Designing a minibinder against a Xenorhabdus Ig-like domain

The binder covers a surface of the target made of strands, a short helix and neighbouring loops, where nonpolar and aromatic side chains lie among polar and charged ones. The target is an Ig-like domain-containing protein from Xenorhabdus, possibly one domain of it, and the binder is a 67-residue minibinder with three helices. All structures and binding effects described here come from computation, not experiment.

Target sequence: MDVYINNKFIRFLSYISFLFLPLVSMHVSAAVKLGEVEITSPHPEVNGDGKQAHTYRVKVTDATSGAALPGLSFDRDKVIWQAVHPDGKYDYGQLAKDGKLVFGNQSLTTDKDGYLTTTLSSSVGLDNVQAKLALMTEEGKQESIADSVVNFRAVE

Starting binder sequence: MSVLQQAYSLVVFANADDPNEQQHAREGLPDVKAEYEREKGKLSEKEQRMVERAIKNVEEILEELDQ

In silico complex, binder last:
């Protein structure tokens, strides 16, 4: 990617500008790609009790080079988390309308390894919940999406 | 949740392979349009364009699915 041509700082060549432009100019130019969802939990089985949660980590990389993008910040409105349940009852995004599926601790800046992170809990037992992360372009299109499937154990 | 996030959520639903998610976008689109008209005066000109583009993207995706 020859971002120098499309970067508003390209107008003059300086040793310092040449070294810093990629870091300073990340606001517009690079397309990103989401990796697979990495799911962890401190529990062997995550209960659908509204207390235990899966932790979702999704790596954000430069779509051209494949390099991880640590320290990259996103506008809240362009980071869309959704959870879909196979029986047609959904929560989506931060709106969790029926309150059964709740995203929490959502990061908007990639960590030192390039990951965005959230948690997902459920107040009831649910199988085959599809959790998705999508990133949106300024033009309102889906730039990249990652998804995974998790379960929440029914508890009495 | 902002009306922009609501519109973007519909784009994600409409792009899904699952027909149930696509149908959710169809059913939710009128509500997001109505919310946009209610909130429009509170949005910057740039935000208005972004919401309108997102709504148009949902409509285009759904139209192609119906072909």
């Amino acid at each position: 990617m020859d971002v120098y041509i499309n970067n508003k700082f390209i107008r003059f060549l300086s040793y310092i500008s040449f070294l810093f432009l990629p870091l300073v100019s990340m606001h517009v130019s690079a397309a990103v790609k989401l990796g697979e969802v990495e799911i962890t939990s401190p529990h062997p089985e995550v209960n659908g009790d509204g207390k235990q949660a899966h932790t979702y980590r999704v790596k954000v990389t430069d779509a051209t080079s494949g390099a991880a993008l640590p320290g990259l910040s996103f506008d809240r409105d362009k980071v869309i988390w959704q959870a879909v349940h196979p029986d047609g009852k959904y929560d989506y995004g931060q709106l969790a309308k029926d309150g059964k599926l709740v995203f929490g601790n959502q990061s908007l800046t990639t960590d030192k390894d390039g990951y965005l992170t959230t948690t997902l809990s459920s107040s009831v037992g649910l199988d085959n919940v599809q959790a998705k992360l999508a990133l949106m372009t300024e033009e309102g299109k889906q730039e990249s999406i990652a998804d995974s499937v998790v379960n929440f154990r029914a508890v009495e | 949740m902002s009306v922009l996030q609501q519109a973007y959520s519909l784009v994600v639903f409409a792009n899904a392979d699952d027909p149930n998610e696509q149908q959710h976008a169809r059913e939710g689109l009128p509500d997001v349009k109505a919310e946009y008209e209610r909130e429009k005066g509170k949005l910057s000109e740039k935000e208005q364009r972004m919401v309108e583009r997102a709504i148009k993207n949902v409509e285009e995706i759904l139209e192609e699915l119906d072909q």

Each trial mutates the best design so far and is compared with it. Mutations are always in the binder, and every residue numbered 75 or higher belongs to the target.

Trial 1. What does F13L+N15G do to the starting design? Prediction: The effect is negative, and both mutations are dropped. In helix 1, leucine touches the target's Q82 and Y92 as F13 did, while glycine gives up N15's contact with Q142. Leucine offers less flat surface than a ring and glycine tends to loosen helices, so either could be responsible.

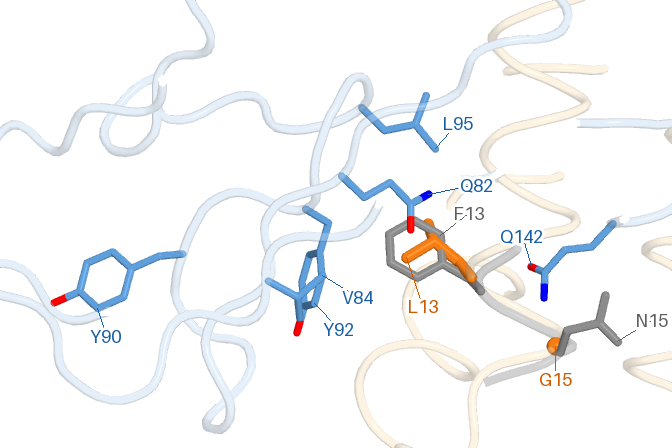
F13L+N15G near the target's Q82, Y92 and Q142, with old side chains gray, new ones orange and target residues blue. Here and below, any dashes link polar atoms that lie close in one sampled model; some don't hold up in repeat predictions, and the text doesn't count them.

Trial 2. How does E21Q+E47R fare? Prediction: The effect is positive, and both mutations are carried forward. In helix 2, Q21 still rests on the target's V84 but trades a salt bridge with K132 for hydrogen bonds to Q130 and K132. In helix 3, E47 had no lasting contact, whereas R47 forms salt bridges with D75 and D77. The binder's Y8 also gains a hydrogen bond to the T137 backbone, and M50 meets E138. A positive charge plausibly suits the aspartates, though neither mutation is tested alone.

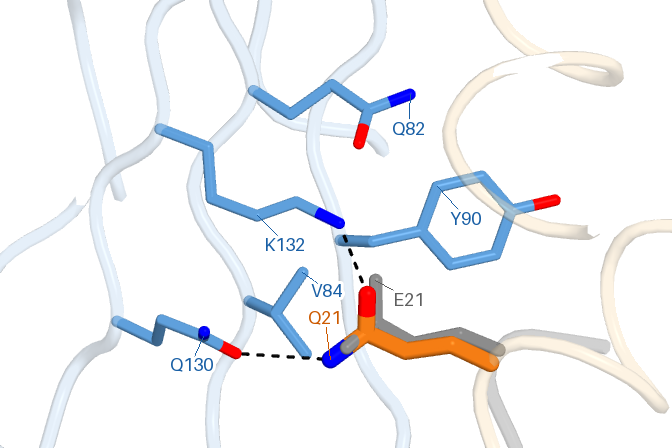
E21Q beside the target's V84, Q130 and K132.

Trial 3. What follows from Y8K+K46N? Prediction: The effect is strongly negative, with no reliable bound structure. Y8 in helix 1 lay against the target's D77, K78, I80, M136 and G140 and bonded to the T137 backbone, while K46 in helix 3 paired with E138. Lysine probably cannot replace the broad ring, and asparagine lacks the charge for a salt bridge.

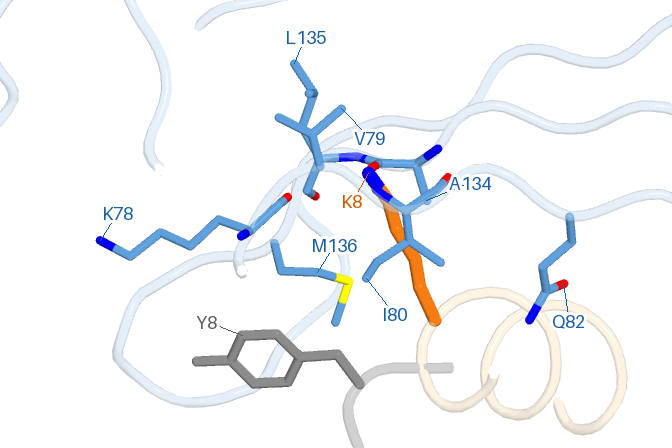
Y8K laid onto the earlier design's pose, near the target's K78, I80 and M136.

Trial 4. What happens with M1A+F13Y? Prediction: A large negative effect, leaving the binder's placement uncertain. M1, at the start of the chain, only grazed the target's G93, while F13 sat against Q82 and Y92. Tyrosine's added hydroxyl may be hard to accommodate there, but the old contacts do not explain so large a loss.

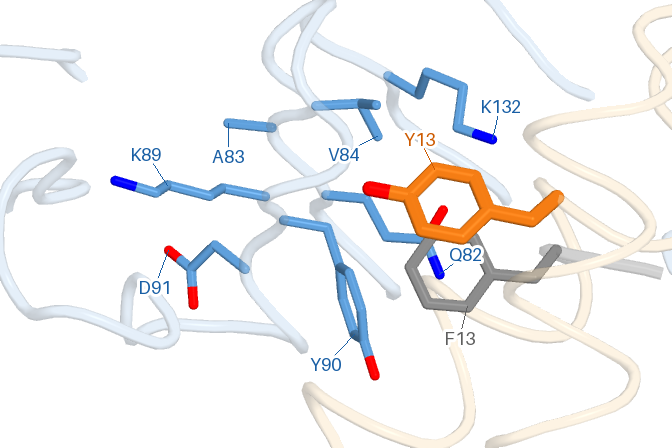
F13Y laid onto the earlier design's pose, near the target's Q82, V84 and Y90.

Trial 5. Where does L4V+Q21N+M50K+A54R lead? Prediction: The effect is sharply negative, and no dependable complex emerges. L4 in helix 1 touched the target's D77, Q21 bonded to Q130 and K132, M50 lay on E138, and A54 in helix 3 brushed G140. Valine and asparagine may fall short of their partners, and arginine may crowd the loop. The causes cannot be separated.

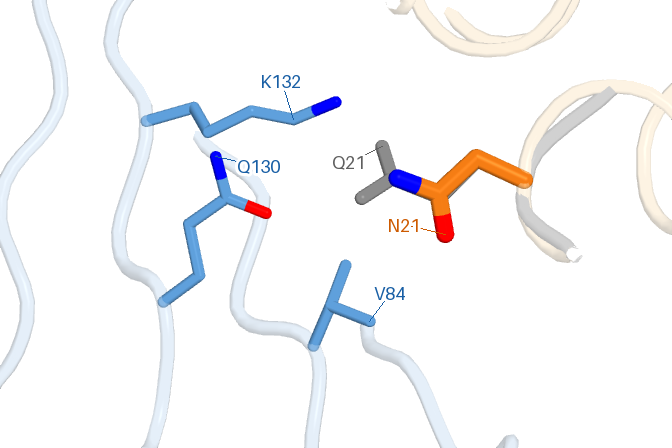
Q21N laid onto the earlier design's pose, beside the target's V84, Q130 and K132.

Trial 6. What is the result of V11L+R47E? Prediction: The effect is negative. In helix 1, leucine keeps V11's contact with the target's M136 and also reaches K141. E47, however, loses the salt bridges to D75 and D77, and the Y8 bond to T137 and M50 contact with E138 disappear. Returning an acid to this acidic patch is the likelier cause, though leucine may contribute.

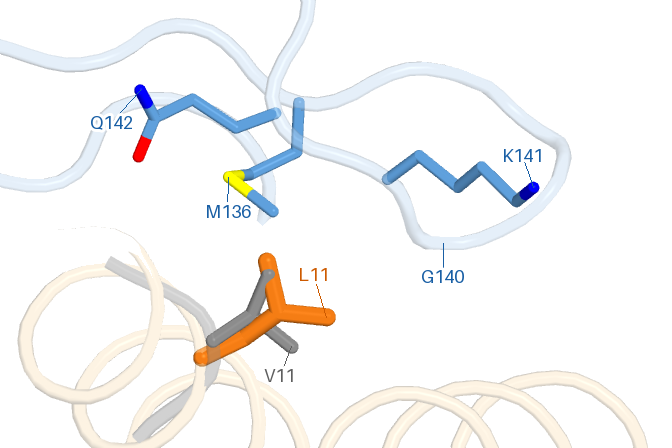
V11L near the target's M136 and K141.

Trial 7. How does the design respond to S2T+Y8E+H24F+K46R? Prediction: Very negatively, with no trustworthy binding position. S2 in the opening loop hydrogen-bonded to the target's D77, K46 paired with E138, and H24 in helix 2 had no stable contact. Threonine and arginine retain similar chemistry, so suspicion falls on Y8E, which swaps the ring lying on I80 and M136 for an acid near D77.

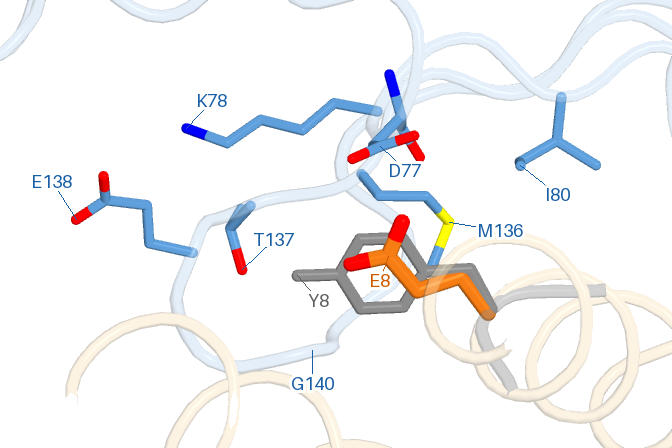
Y8E laid onto the earlier design's pose, near the target's D77, I80, M136 and T137.

Trial 8. What comes of N15D+R53W? Prediction: The effect is about neutral, and neither mutation is kept. N15 only skimmed the target's Q142, whereas D15 rests against it and forms a hydrogen bond, and the binder's V12 now touches it too. In helix 3, tryptophan lies on E139 as R53 did. Extra contacts need not mean stronger predicted binding, perhaps because exposed polar groups interact about as well with water.

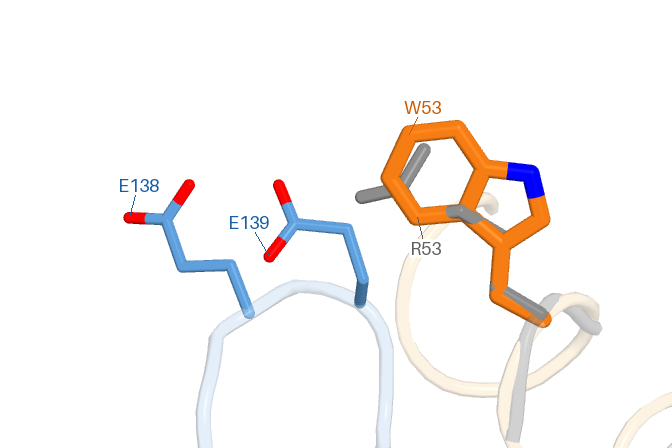
R53W beside the target's E138 and E139.

Trial 9. What does Q5Y+F13Y+A16D+A54D bring? Prediction: The effect is heavily negative, and the complex cannot be modelled with confidence. Q5 in helix 1 bonded to the target's R76 backbone and touched D77, and F13 lay on Q82 and Y92. A16, in a loop, and A54 lightly touched K132 and G140, respectively. Tyrosine probably cannot reproduce Q5's bond, and D54 adds an acid near an acidic loop. F13Y again accompanies a large loss, without being isolated.

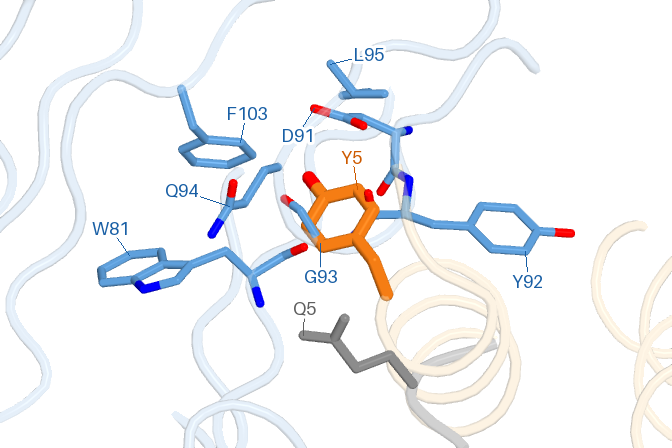
Q5Y laid onto the earlier design's pose, near the target's Y92, Q94 and L95.

Trial 10. How does L4E+V12F turn out? Prediction: A strongly negative effect, with no credible bound arrangement. L4 rested on the target's D77, which could repel a glutamate. V12 in helix 1 nestled among I80, Q82 and A134, where phenylalanine may be too bulky. Either problem could displace the helix.

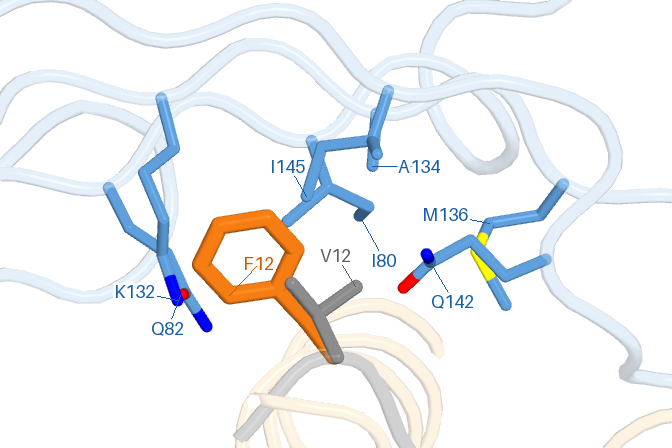
V12F laid onto the earlier design's pose, near the target's I80, Q82 and A134.

Trial 11. What is the effect of M1Q+Q5N+V11H+R53K? Prediction: It is markedly negative, and where the binder sits becomes unclear. M1 had little contact beyond brushing the target's G93, and R53 lay on E139. Asparagine may be too short for Q5's bond to the R76 backbone, while histidine puts a larger, polar ring where V11 met M136. These are possibilities, since no mutation is isolated.

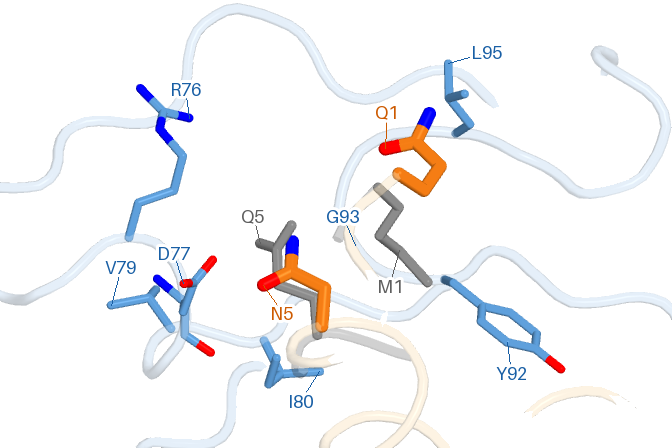
Q5N+M1Q laid onto the earlier design's pose, near the target's R76, D77 and G93.

Trial 12. What happens with Q6R+S9H+R53K+I55V? Prediction: The effect is positive, and all four mutations join the best design so far. In helix 1, H9 preserves S9's backbone hydrogen bond to the target's Q82, adds another bond to it, and lies against I80, Q82 and Y92. K53 stays on E139 and gains a salt bridge. R6, previously without a lasting contact, just grazes L95, and position 55 in helix 3 remains without one. Histidine's fuller fit and lysine's charge pairing are plausible sources of the shared gain.

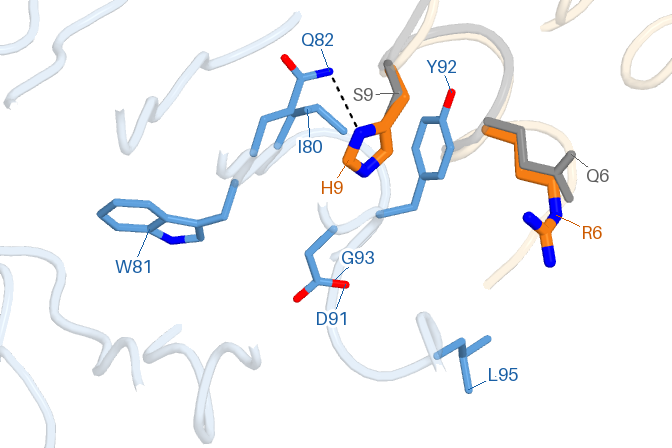
S9H+Q6R near the target's I80, Q82, Y92 and L95.

Trial 13. How does F13L+R47Q+K53D+A54P compare? Prediction: The effect is negative. F13 now spans the target's Q82, Y90 and Y92, but leucine retains only Q82. Q47 loses the salt bridges to D75 and D77, and D53 touches E139 without one. P54 settles on G140, though proline may distort helix 3. The binder's N15 gains contact with Q142, while M1 leaves Y92 and S2 and Q5 lose bonds to D77 and R76. Reduced aromatic contact and charge pairing probably both matter.

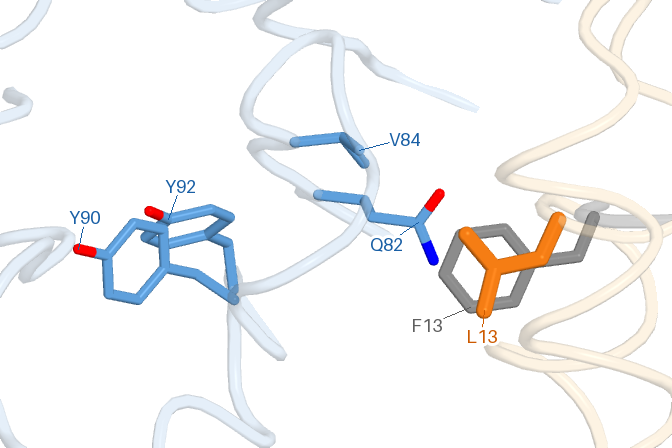
F13L beside the target's Q82, Y90 and Y92.

Trial 14. What does M1F+L4N+F13L+R47L do? Prediction: It has a negative effect. F1 keeps M1's contact with the target's Y92 but not L95, N4 hydrogen-bonds to D77 where L4 rested against it, and L13 loses Y92. Uncharged L47 merely brushes D77 and forms no salt bridges. The binder's S2 and Q5 lose their hold on D77 and R76. New contacts from N15, H24 and N57 to Q142, G88 and K141, respectively, apparently do not compensate.

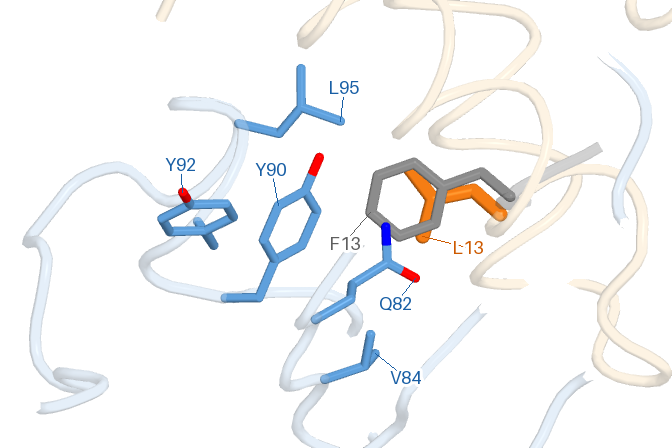
F13L near the target's Q82, Y90, Y92 and L95.

Trial 15. What follows from L4M+L10Y+V11M+A16P? Prediction: The effect is steeply negative, with no convincing bound structure. L4 and V11 rested on the target's D77 and M136, while L10 in helix 1 and A16 made only glancing contact with Y92 and K132. Longer side chains may crowd the helix, and proline may constrain the following loop, but the old contacts identify no single cause.

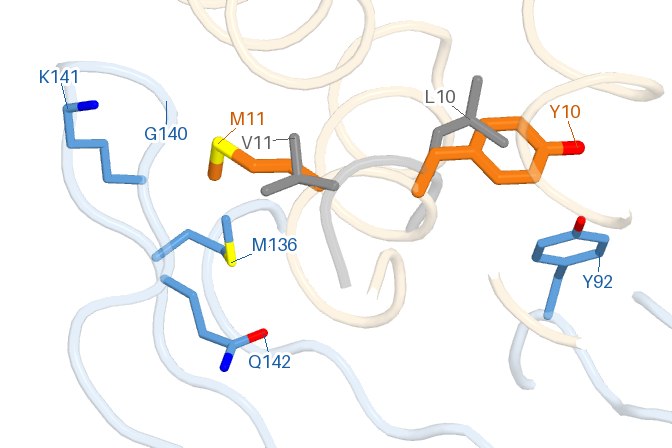
V11M+L10Y laid onto the earlier design's pose, near the target's M136 and Y92.

Trial 16. How does H9N+R47N fare? Prediction: The effect is negative. N9 keeps the hydrogen bonds to the target's Q82 but loses the ring's packing against I80, Q82 and Y92, and N47 gives up the salt bridges to D75 and D77. The binder's Q5 also leaves I80, while N15 gains Q142. Hydrogen bonding alone may not replace histidine, though the lost charge could also explain the result.

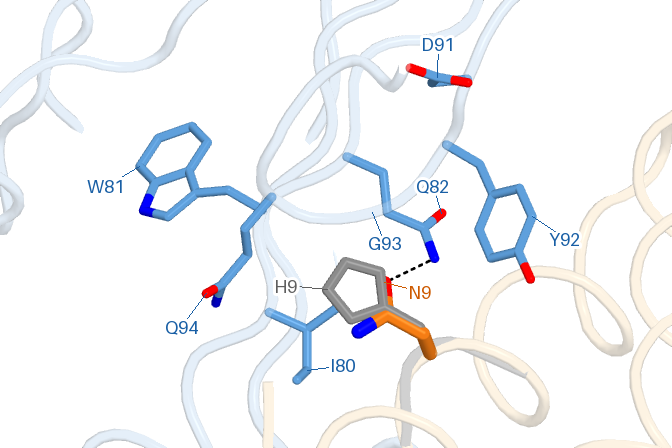
H9N near the target's I80, Q82 and Y92.

The best design overall comes from trial 12 and carries Q6R+S9H+E21Q+E47R+R53K+I55V. It is predicted to be far better than the start, with a confidently modelled interface.

Final binder sequence: MSVLQRAYHLVVFANADDPNQQQHAREGLPDVKAEYEREKGKLSEKRQRMVEKAVKNVEEILEELDQ

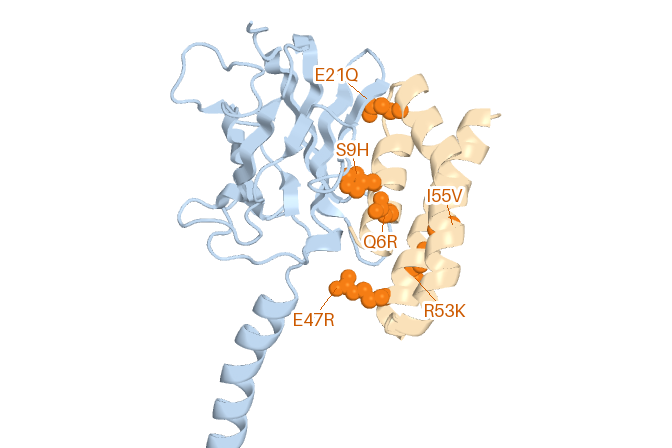
The final complex, with the target pale blue, the binder pale orange and side chains that differ from the start shown as orange spheres.

What does this target want from a binder? The predictions favor a closely fitted helix 1: tyrosine at 8 against the target's I80 and M136, compact valines at 11 and 12, histidine at 9 bonding to Q82, and phenylalanine at 13 against Q82, Y90 and Y92. Near the helix's start, they favor keeping S2, L4 and Q5 against D77 and the R76 backbone. In helix 2, glutamine at 21 suits Q130 and K132, while H24 bonds to Y90 and the G88 backbone. Helix 3 is favored with positive charges facing the target's acids: R47 toward D75 and D77, K46 toward E138, and K53 toward E139.

The predictions argue against removing the charge at 47, putting a charge at 8, enlarging 11 or 12, and replacing F13 with leucine or tyrosine. Because every trial combines mutations, these preferences are inferences, best supported where the pattern repeats, as at positions 13 and 47.